An aspartate sits among the hydrophobic side chains of a largely helical site on this target, a phage tail assembly protein from Sphingomonas. The sequence used may be a single domain of the protein, and the binder is a nanobody (VHH).

Target sequence: MSSNPDPNATLTIAVGLLTPELLAQLGALGATVTPDLDDPLVIDLPKPIEGPAGPVTQIVISEPTAAQIVQWDKLSGTEADIVAISVCAGIPRAVVEKLPARPLYKAARRIGAFLD

Starting nanobody: QVQLQESGGGLVQAGGSLRLSCAAAGRSFGKLDMGWFRQAPGKEREFVGTMDKGGDKTYYADSVKGRFIISRDNAKNTVYLQMNSLKPEDTAVYYCAAVYFWLLRGEEYDYWGQGTQVTVSS

The two are predicted to dock like this:
Amino acid sequence: MSSNPDPNATLTIAVGLLTPELLAQLGALGATVTPDLDDPLVIDLPKPIEGPAGPVTQIVISEPTAAQIVQWDKLSGTEADIVAISVCAGIPRAVVEKLPARPLYKAARRIGAFLD
Amino acid sequence: QVQLQESGGGLVQAGGSLRLSCAAAGRSFGKLDMGWFRQAPGKEREFVGTMDKGGDKTYYADSVKGRFIISRDNAKNTVYLQMNSLKPEDTAVYYCAAVYFWLLRGEEYDYWGQGTQVTVSS
């Protein structure tokens, strides 16, 4: 922690952790709450997709680490796409293959933005 | 951010050949699926061909199939369009384009070059 506080310092918190109760408590303490603009993208699915651990109702796209990128960076075509989405969302390839077009394209564009 | 620059355009007689280059500046050429497009005056931009990041899959428009060949050289961060047996109707501004995911190749490409003019005279 710096010994010279930044007067513009803000609290960054993942959007999924912002409950109404937490927001009220932070406001009462005078905290400024700024959602993490780099938070994972949450994509709600229009219908559940059956996965090996039960129904999948949403996918969460996280920024990949270097170790994750190497899992698909030498693949090409549709295989590279499916592996990239599977890795960044933490879901099996079989679930990725069942995604409707809109969630699939949203996931792909978000991952592309991370790679840019 | 990926930046694309085409080169190699010019004037060529019908039946001739020309090779276009598209140089990519930026960190991620090997991760990009590449496309070529063209636009003649007064016409909509049309698809010419596409190649995936591995160079394993290519698709061509029917109008150029068998005459145009896409290749890539990852060491030079460059994709090429070899145009053979050129016809006056191939006259157009040629654009290269790029996207990170192959499944997006049928959608709007994310990155575009400024274009290079190809003129085929009779």

Every structure and every effect on binding here is a computed estimate, plausible perhaps, but never measured. Residues are numbered sequentially along each chain, not by an antibody scheme. Each mutant is built on and compared with the incumbent, the best design so far, which at first is the starting nanobody.

As long as Leu104→Trp is included, the binder is predicted to fall far behind the incumbent. This CDR3 leucine rests against the target's Tyr105, Ala108 and Arg109, and with tryptophan no reliable complex emerges. The indole may be too bulky to lie against that helix.

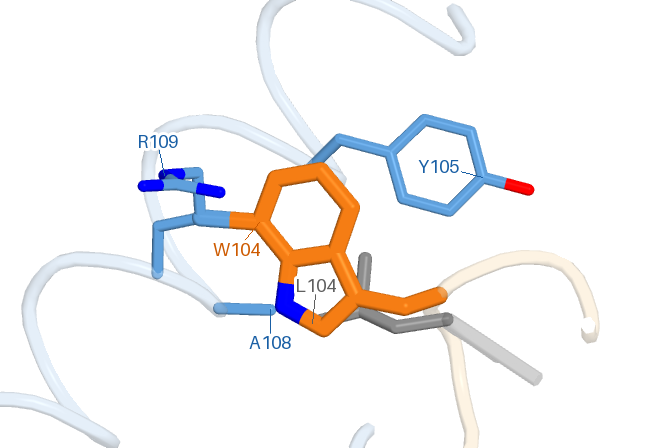
Leu104→Trp is shown with the old side chain in gray, the new one in orange, and target Tyr105, Ala108 and Arg109 in blue. Only one of the repeated predictions is pictured each time, with dashes for its possible hydrogen bonds; the text goes by what most predictions agree on, which may be fewer bonds.

Engagement of the target by the mutant carrying Phe101→Tyr and Leu104→Phe is expected to wane sharply. The incumbent's Phe101, also in CDR3, lies among target Asp81, Ala84, Ala108 and Ile111. Both mutations add bulk, and either could be why the mutant finds no convincing position.

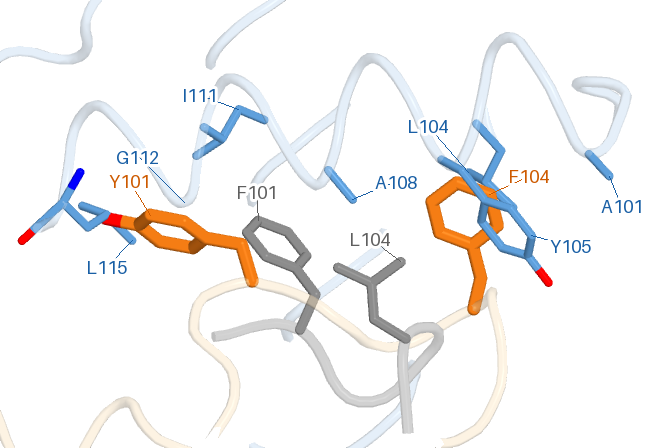
Phe101→Tyr and Leu104→Phe are laid onto the incumbent's pose, near target Tyr105, Ala108 and Ile111.

If Leu103→Ser is engineered into the binder, the target is predicted to find it a far looser partner. Leu103 hydrogen-bonds through its backbone to target Asp81 and nestles against that residue and the target's Leu104, Tyr105 and Ala108. Serine could offer the same backbone bond, so the loss of a defined complex probably reflects missing hydrophobic surface.

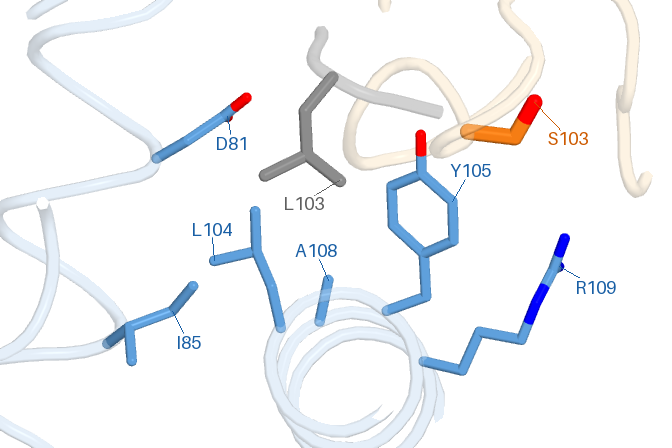
Leu103→Ser is overlaid on the incumbent's pose, with target Asp81, Leu104, Tyr105 and Ala108.

A change is made to the binder: Trp102→Val. The computed outcome for binding is a steep decline. The tryptophan covers target Gly77 while its backbone bonds to Asp81, whereas the valine mutant cannot be placed with confidence. Glycine leaves the main chain exposed, which may suit a broad, flat ring better than a short branch.

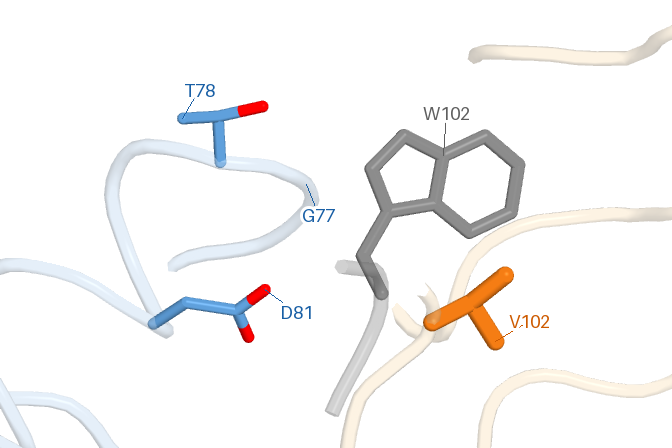
Trp102→Val is laid onto the incumbent's pose, beside target Gly77, Thr78 and Asp81.

With Leu104→Asp included, the binder is expected to underperform the incumbent badly. The leucine's contacts with target Tyr105, Ala108 and Arg109 give way to an uncertain pose, although a carboxylate could in principle pair with the arginine. Together with the tryptophan result, this suggests a need for a medium-sized nonpolar side chain.

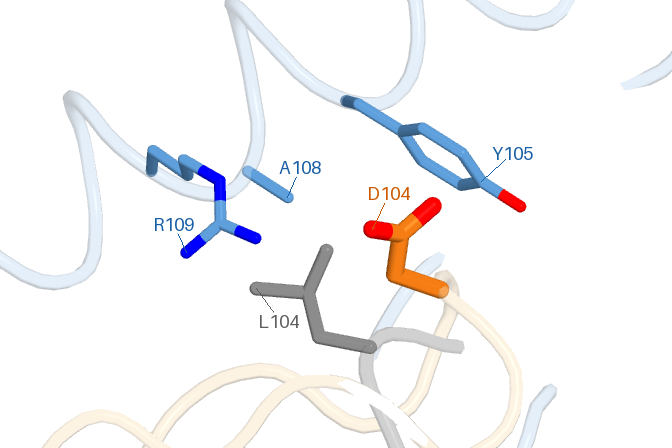
Leu104→Asp is set on the incumbent's pose, with target Tyr105, Ala108 and Arg109.

Modelled engagement by the Tyr100→Leu mutant drops steeply. The CDR3 tyrosine lies across Gly112, Leu115 and Asp116 at the end of the target chain, and leucine yields no dependable complex. Hydrophobicity alone apparently cannot replace the ring and its hydroxyl.

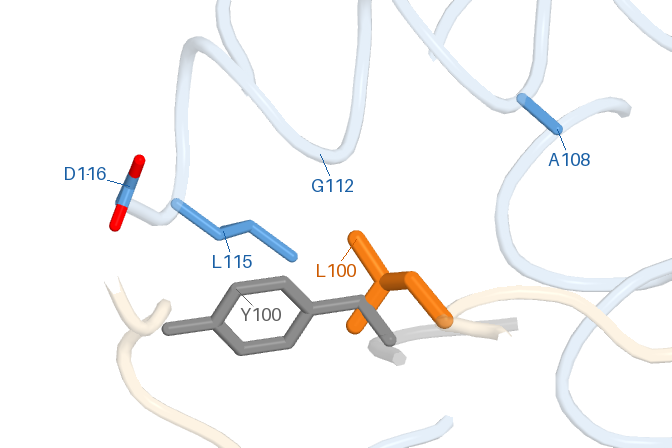
Tyr100→Leu appears beside target Gly112, Leu115 and Asp116.

If Tyr100→Leu and Tyr111→Phe go in together, the target is expected to find a much looser partner. The second mutation removes the hydroxyl from a binder tyrosine that hydrogen-bonds to target Asp116. The pose is again unresolved, but Tyr100→Leu does that alone, so little is learned about position 111.

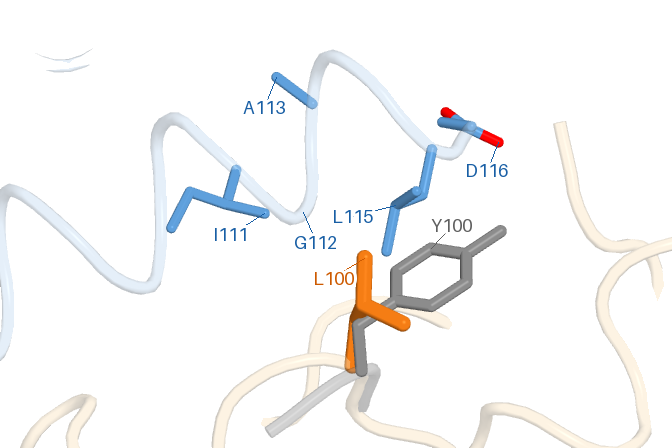
Tyr100→Leu from the double mutant is laid onto the incumbent's pose, near target Gly112, Leu115 and Asp116.

The binder receives Leu103→Pro, and the predicted outcome is a large decline. No trustworthy complex replaces the leucine's contacts around target Asp81. Proline has no amide hydrogen to donate, restricts the loop and reaches less far, so both the backbone bond and the packing may suffer.

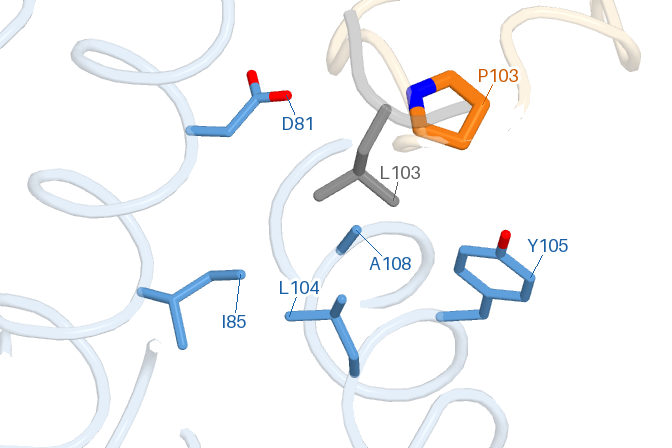
Leu103→Pro is overlaid on the incumbent's pose, with target Asp81, Leu104 and Tyr105.

As long as it carries Phe101→His, the binder is predicted to trail the incumbent by a wide margin. Histidine keeps a ring but gives no settled pose. It is smaller and more polar than phenylalanine, and probably a poor match for target Ala84, Ala108 and Ile111.

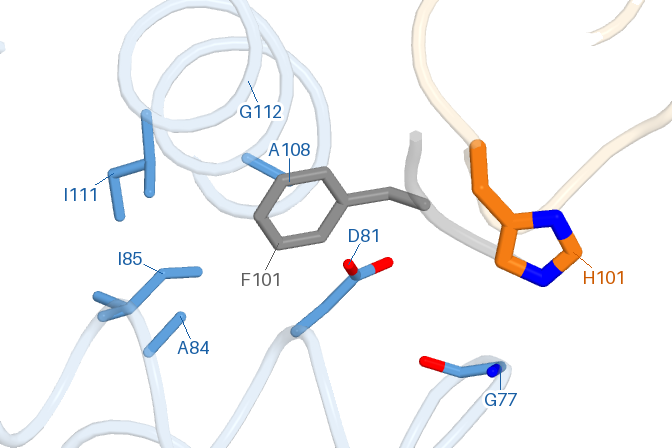
Phe101→His is shown among target Asp81, Ala84, Ala108 and Ile111.

Engagement by the Gly54→Thr mutant is predicted to intensify. The CDR2 glycine only grazes target Ser76, whereas threonine rests against both Lys74 and Ser76. The binder's Asp52 and Lys57 also settle against Ser76, and its Lys31 meets target Leu115. A small side chain seems to fill a gap beside the target's loop, and this mutant becomes the incumbent.

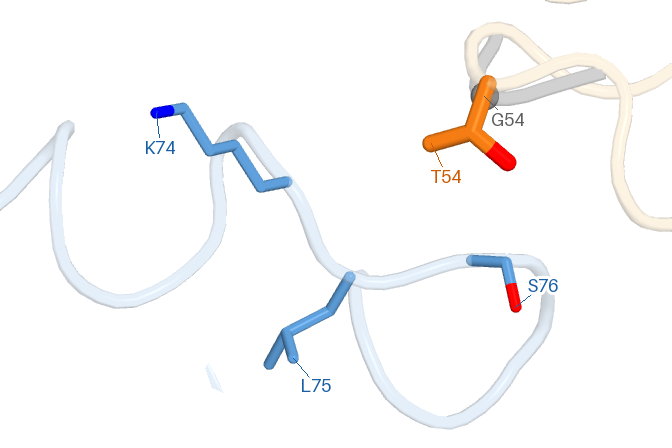
Gly54→Thr is shown by target Lys74, Leu75 and Ser76, with the old binder laid onto the new pose.

If Lys57→Ser and Arg105→Pro are engineered in, the binder is expected to be a far looser partner. Lys57 touches target Ser76, while the binder's Arg105 has no consistent contact. The mutant's placement is doubtful, perhaps through the shortened side chain or through proline distorting CDR3; the two cannot be separated.

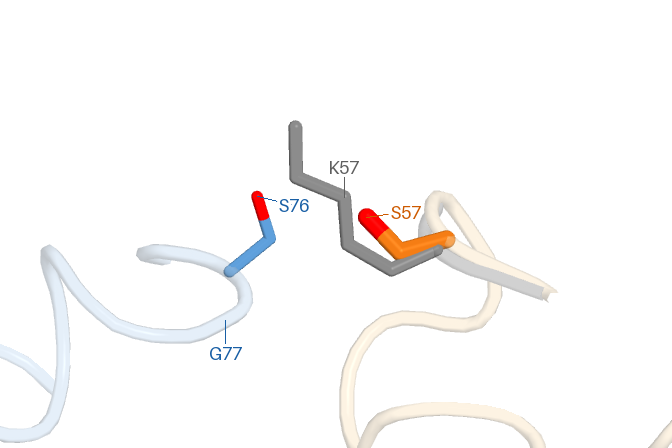
Lys57→Ser is set on the incumbent's pose, beside target Ser76 and Gly77.

A change is made in CDR3: Leu103→Tyr. The modelled outcome is a decline. Tyrosine keeps the backbone bond to target Asp81 but leaves the target's Leu104 and Tyr105 for Gly77 and Thr78, and the pose shifts. The binder's Leu104 gains contact with target Asp81, Ile82 and Leu104, while its Asp52 and Trp102 lose contacts at Ser76 and Gly77. The larger ring apparently does not fit where leucine sits.

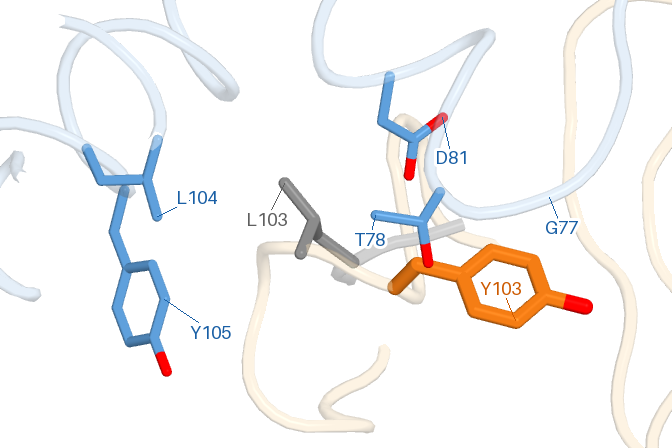
Leu103→Tyr appears with target Gly77, Thr78, Asp81, Leu104 and Tyr105.

With Phe101→Tyr and Asp110→Asn included, the binder is predicted to do far worse than the incumbent. One mutation brings a hydroxyl into mostly nonpolar surroundings, and the other removes the charge behind a salt bridge to target Arg109. No credible complex results, and this pair does not show which is responsible.

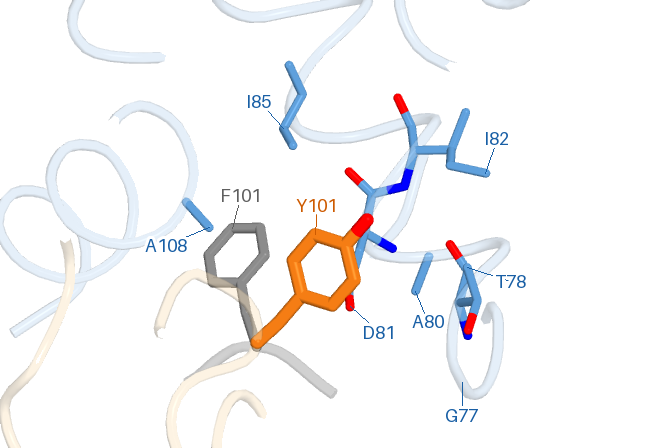
Phe101→Tyr from this pair is laid onto the incumbent's pose, near target Asp81, Ile85 and Ala108.

Computed engagement by the mutant with Asp33→Asn and Asp110→Glu intensifies greatly. Asp33 in CDR1 holds a negative charge close to target Asp81, while the neutral asparagine makes no lasting contact. Glu110 only brushes target Arg109, where aspartate forms a salt bridge. Elsewhere, the binder's Lys53 gains hydrogen bonds to the backbone of target Trp72 and Leu75, and its Lys57 reaches Gly77. Relief of charge repulsion is a plausible explanation, but neither mutation is tested alone. Both join Thr54 in the new incumbent.

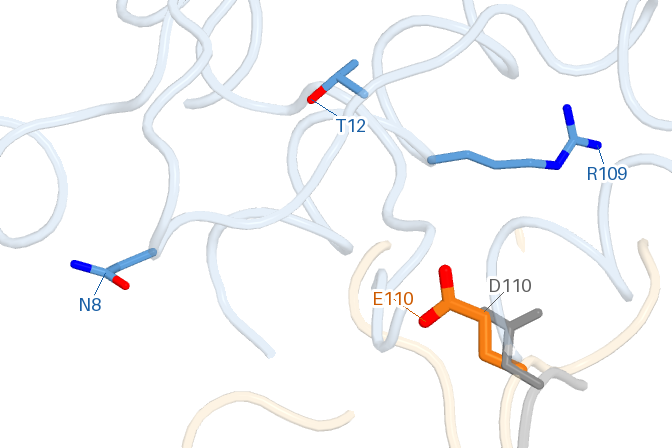
Asp110→Glu is shown with target Asn8, Thr12 and Arg109.

If Asp56→Phe and Tyr100→Val are introduced, the target is predicted to find a much looser partner. In the incumbent, Asp56 leans on target Ser76, and Tyr100 now adds a hydrogen bond with Asp116 to its packing. The mutant has no clear binding position. That fits the earlier leucine result at position 100, though Phe56 may contribute.

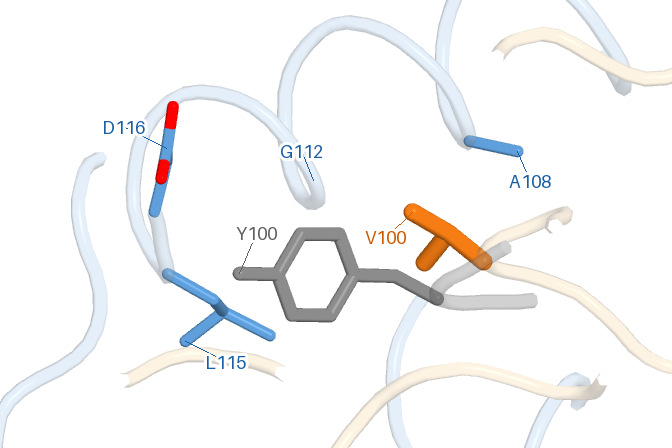
Tyr100→Val appears beside target Gly112, Leu115 and Asp116.

The binder takes Asp52→Lys, and the expected outcome is a severe decline. The CDR2 aspartate sits against target Ser76 and hydrogen-bonds to the backbone of Gly77. Lysine is longer and its side chain cannot accept such a bond, which may be why the complex becomes ill defined.

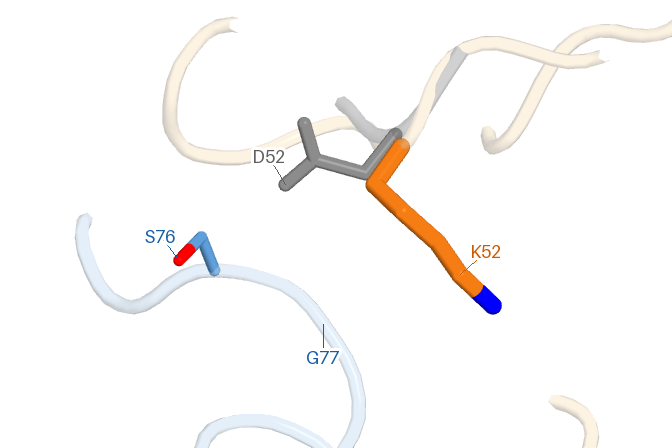
Asp52→Lys is overlaid on the incumbent's pose, with target Ser76 and Gly77.

As long as Phe101→Trp is present, the binder is predicted to lag far behind the incumbent. Phenylalanine here contacts target Asp81, Ala84, Ile85, Ala108 and Ile111, while tryptophan leaves the pose in doubt. The space between these helices seems too tight for a fused ring.

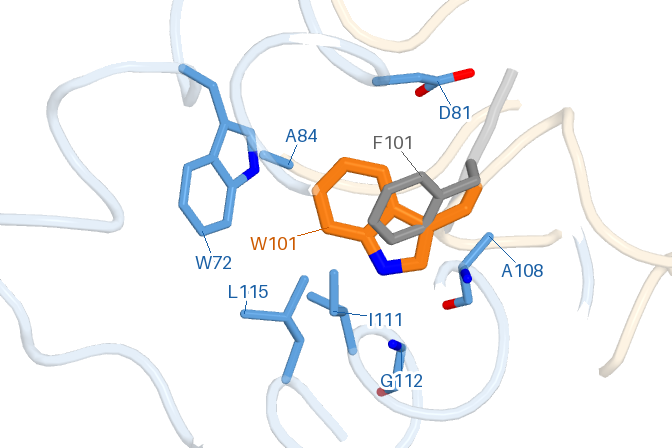
Phe101→Trp is set on the incumbent's pose, among target Trp72, Asp81, Ala84, Ala108 and Ile111.

Engagement by the Tyr111→Lys mutant is expected to strengthen. The tyrosine's hydrogen bond to target Asp116 becomes a salt bridge, and the binder's Val2 regains a backbone bond to the same residue, though Asp52 no longer rests on target Ser76. Charge pairing probably accounts for the gain, and the mutation is carried forward.

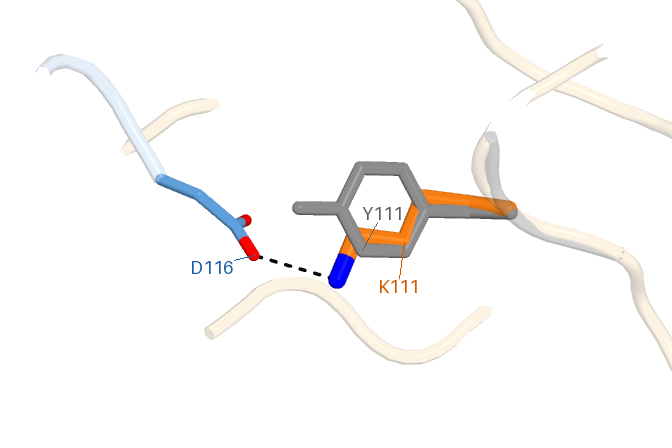
Tyr111→Lys is shown with target Asp116, the old binder laid onto the new pose.

If Phe101→Tyr alone is engineered into this incumbent, the target is predicted to find it a far looser partner. The phenylalanine's fit between the helices gives way to no reliable arrangement. An added hydroxyl is enough to do this, presumably because it crowds the pocket or is buried without a partner.

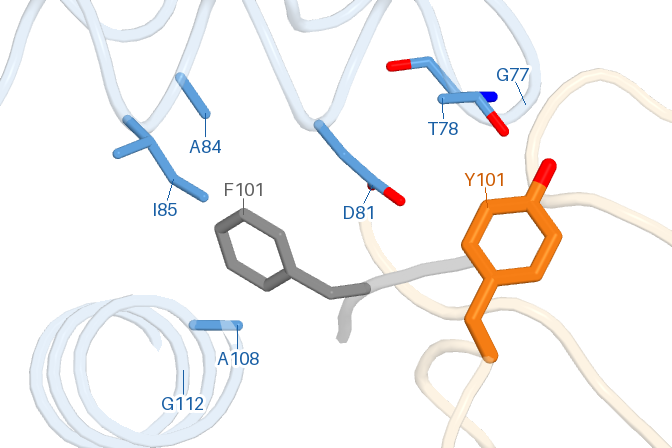
Phe101→Tyr is laid onto the incumbent's pose, among target Asp81, Ala84, Ile85 and Ala108.

The best design overall carries Asp33→Asn, Gly54→Thr, Asp110→Glu and Tyr111→Lys. It is predicted to bind far better than the starting nanobody, and its interface is modelled with confidence.

Final sequence: QVQLQESGGGLVQAGGSLRLSCAAAGRSFGKLNMGWFRQAPGKEREFVGTMDKTGDKTYYADSVKGRFIISRDNAKNTVYLQMNSLKPEDTAVYYCAAVYFWLLRGEEYEKWGQGTQVTVSS

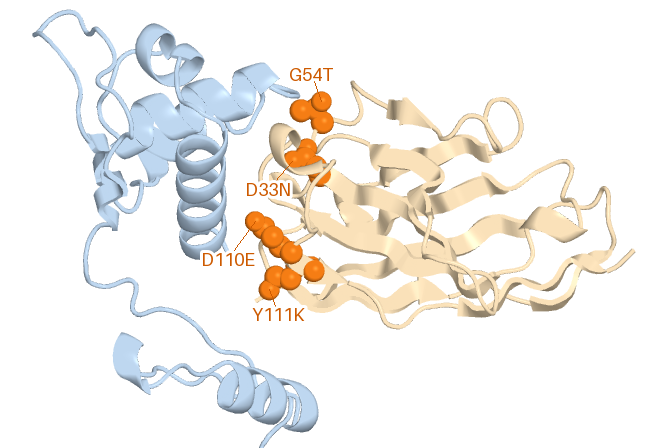
The whole final complex shows the target in pale blue and the binder in pale orange, with side chains that differ from the start as orange spheres.

The predictions favor a binder whose CDR3 carries the interface through Tyr100, Phe101, Trp102, Leu103 and Leu104. That means broad aromatic rings at 100 and 102 over the target's glycines, phenylalanine at 101 between the helices, and leucines at 103 and 104, with the backbone of 102 and 103 free to bond to target Asp81. Every replacement tried in this stretch, whether larger, smaller or more polar, is predicted to weaken binding.

Around that core, they favor aspartate at binder position 52 and threonine at 54 against the target's Lys74 to Gly77 loop, and a positive side chain at 111 facing target Asp116. Neutral asparagine at 33 is favored in combination with glutamate at 110. They argue against lysine at 52, proline at 103 and, more tentatively, a negative charge close to target Asp81.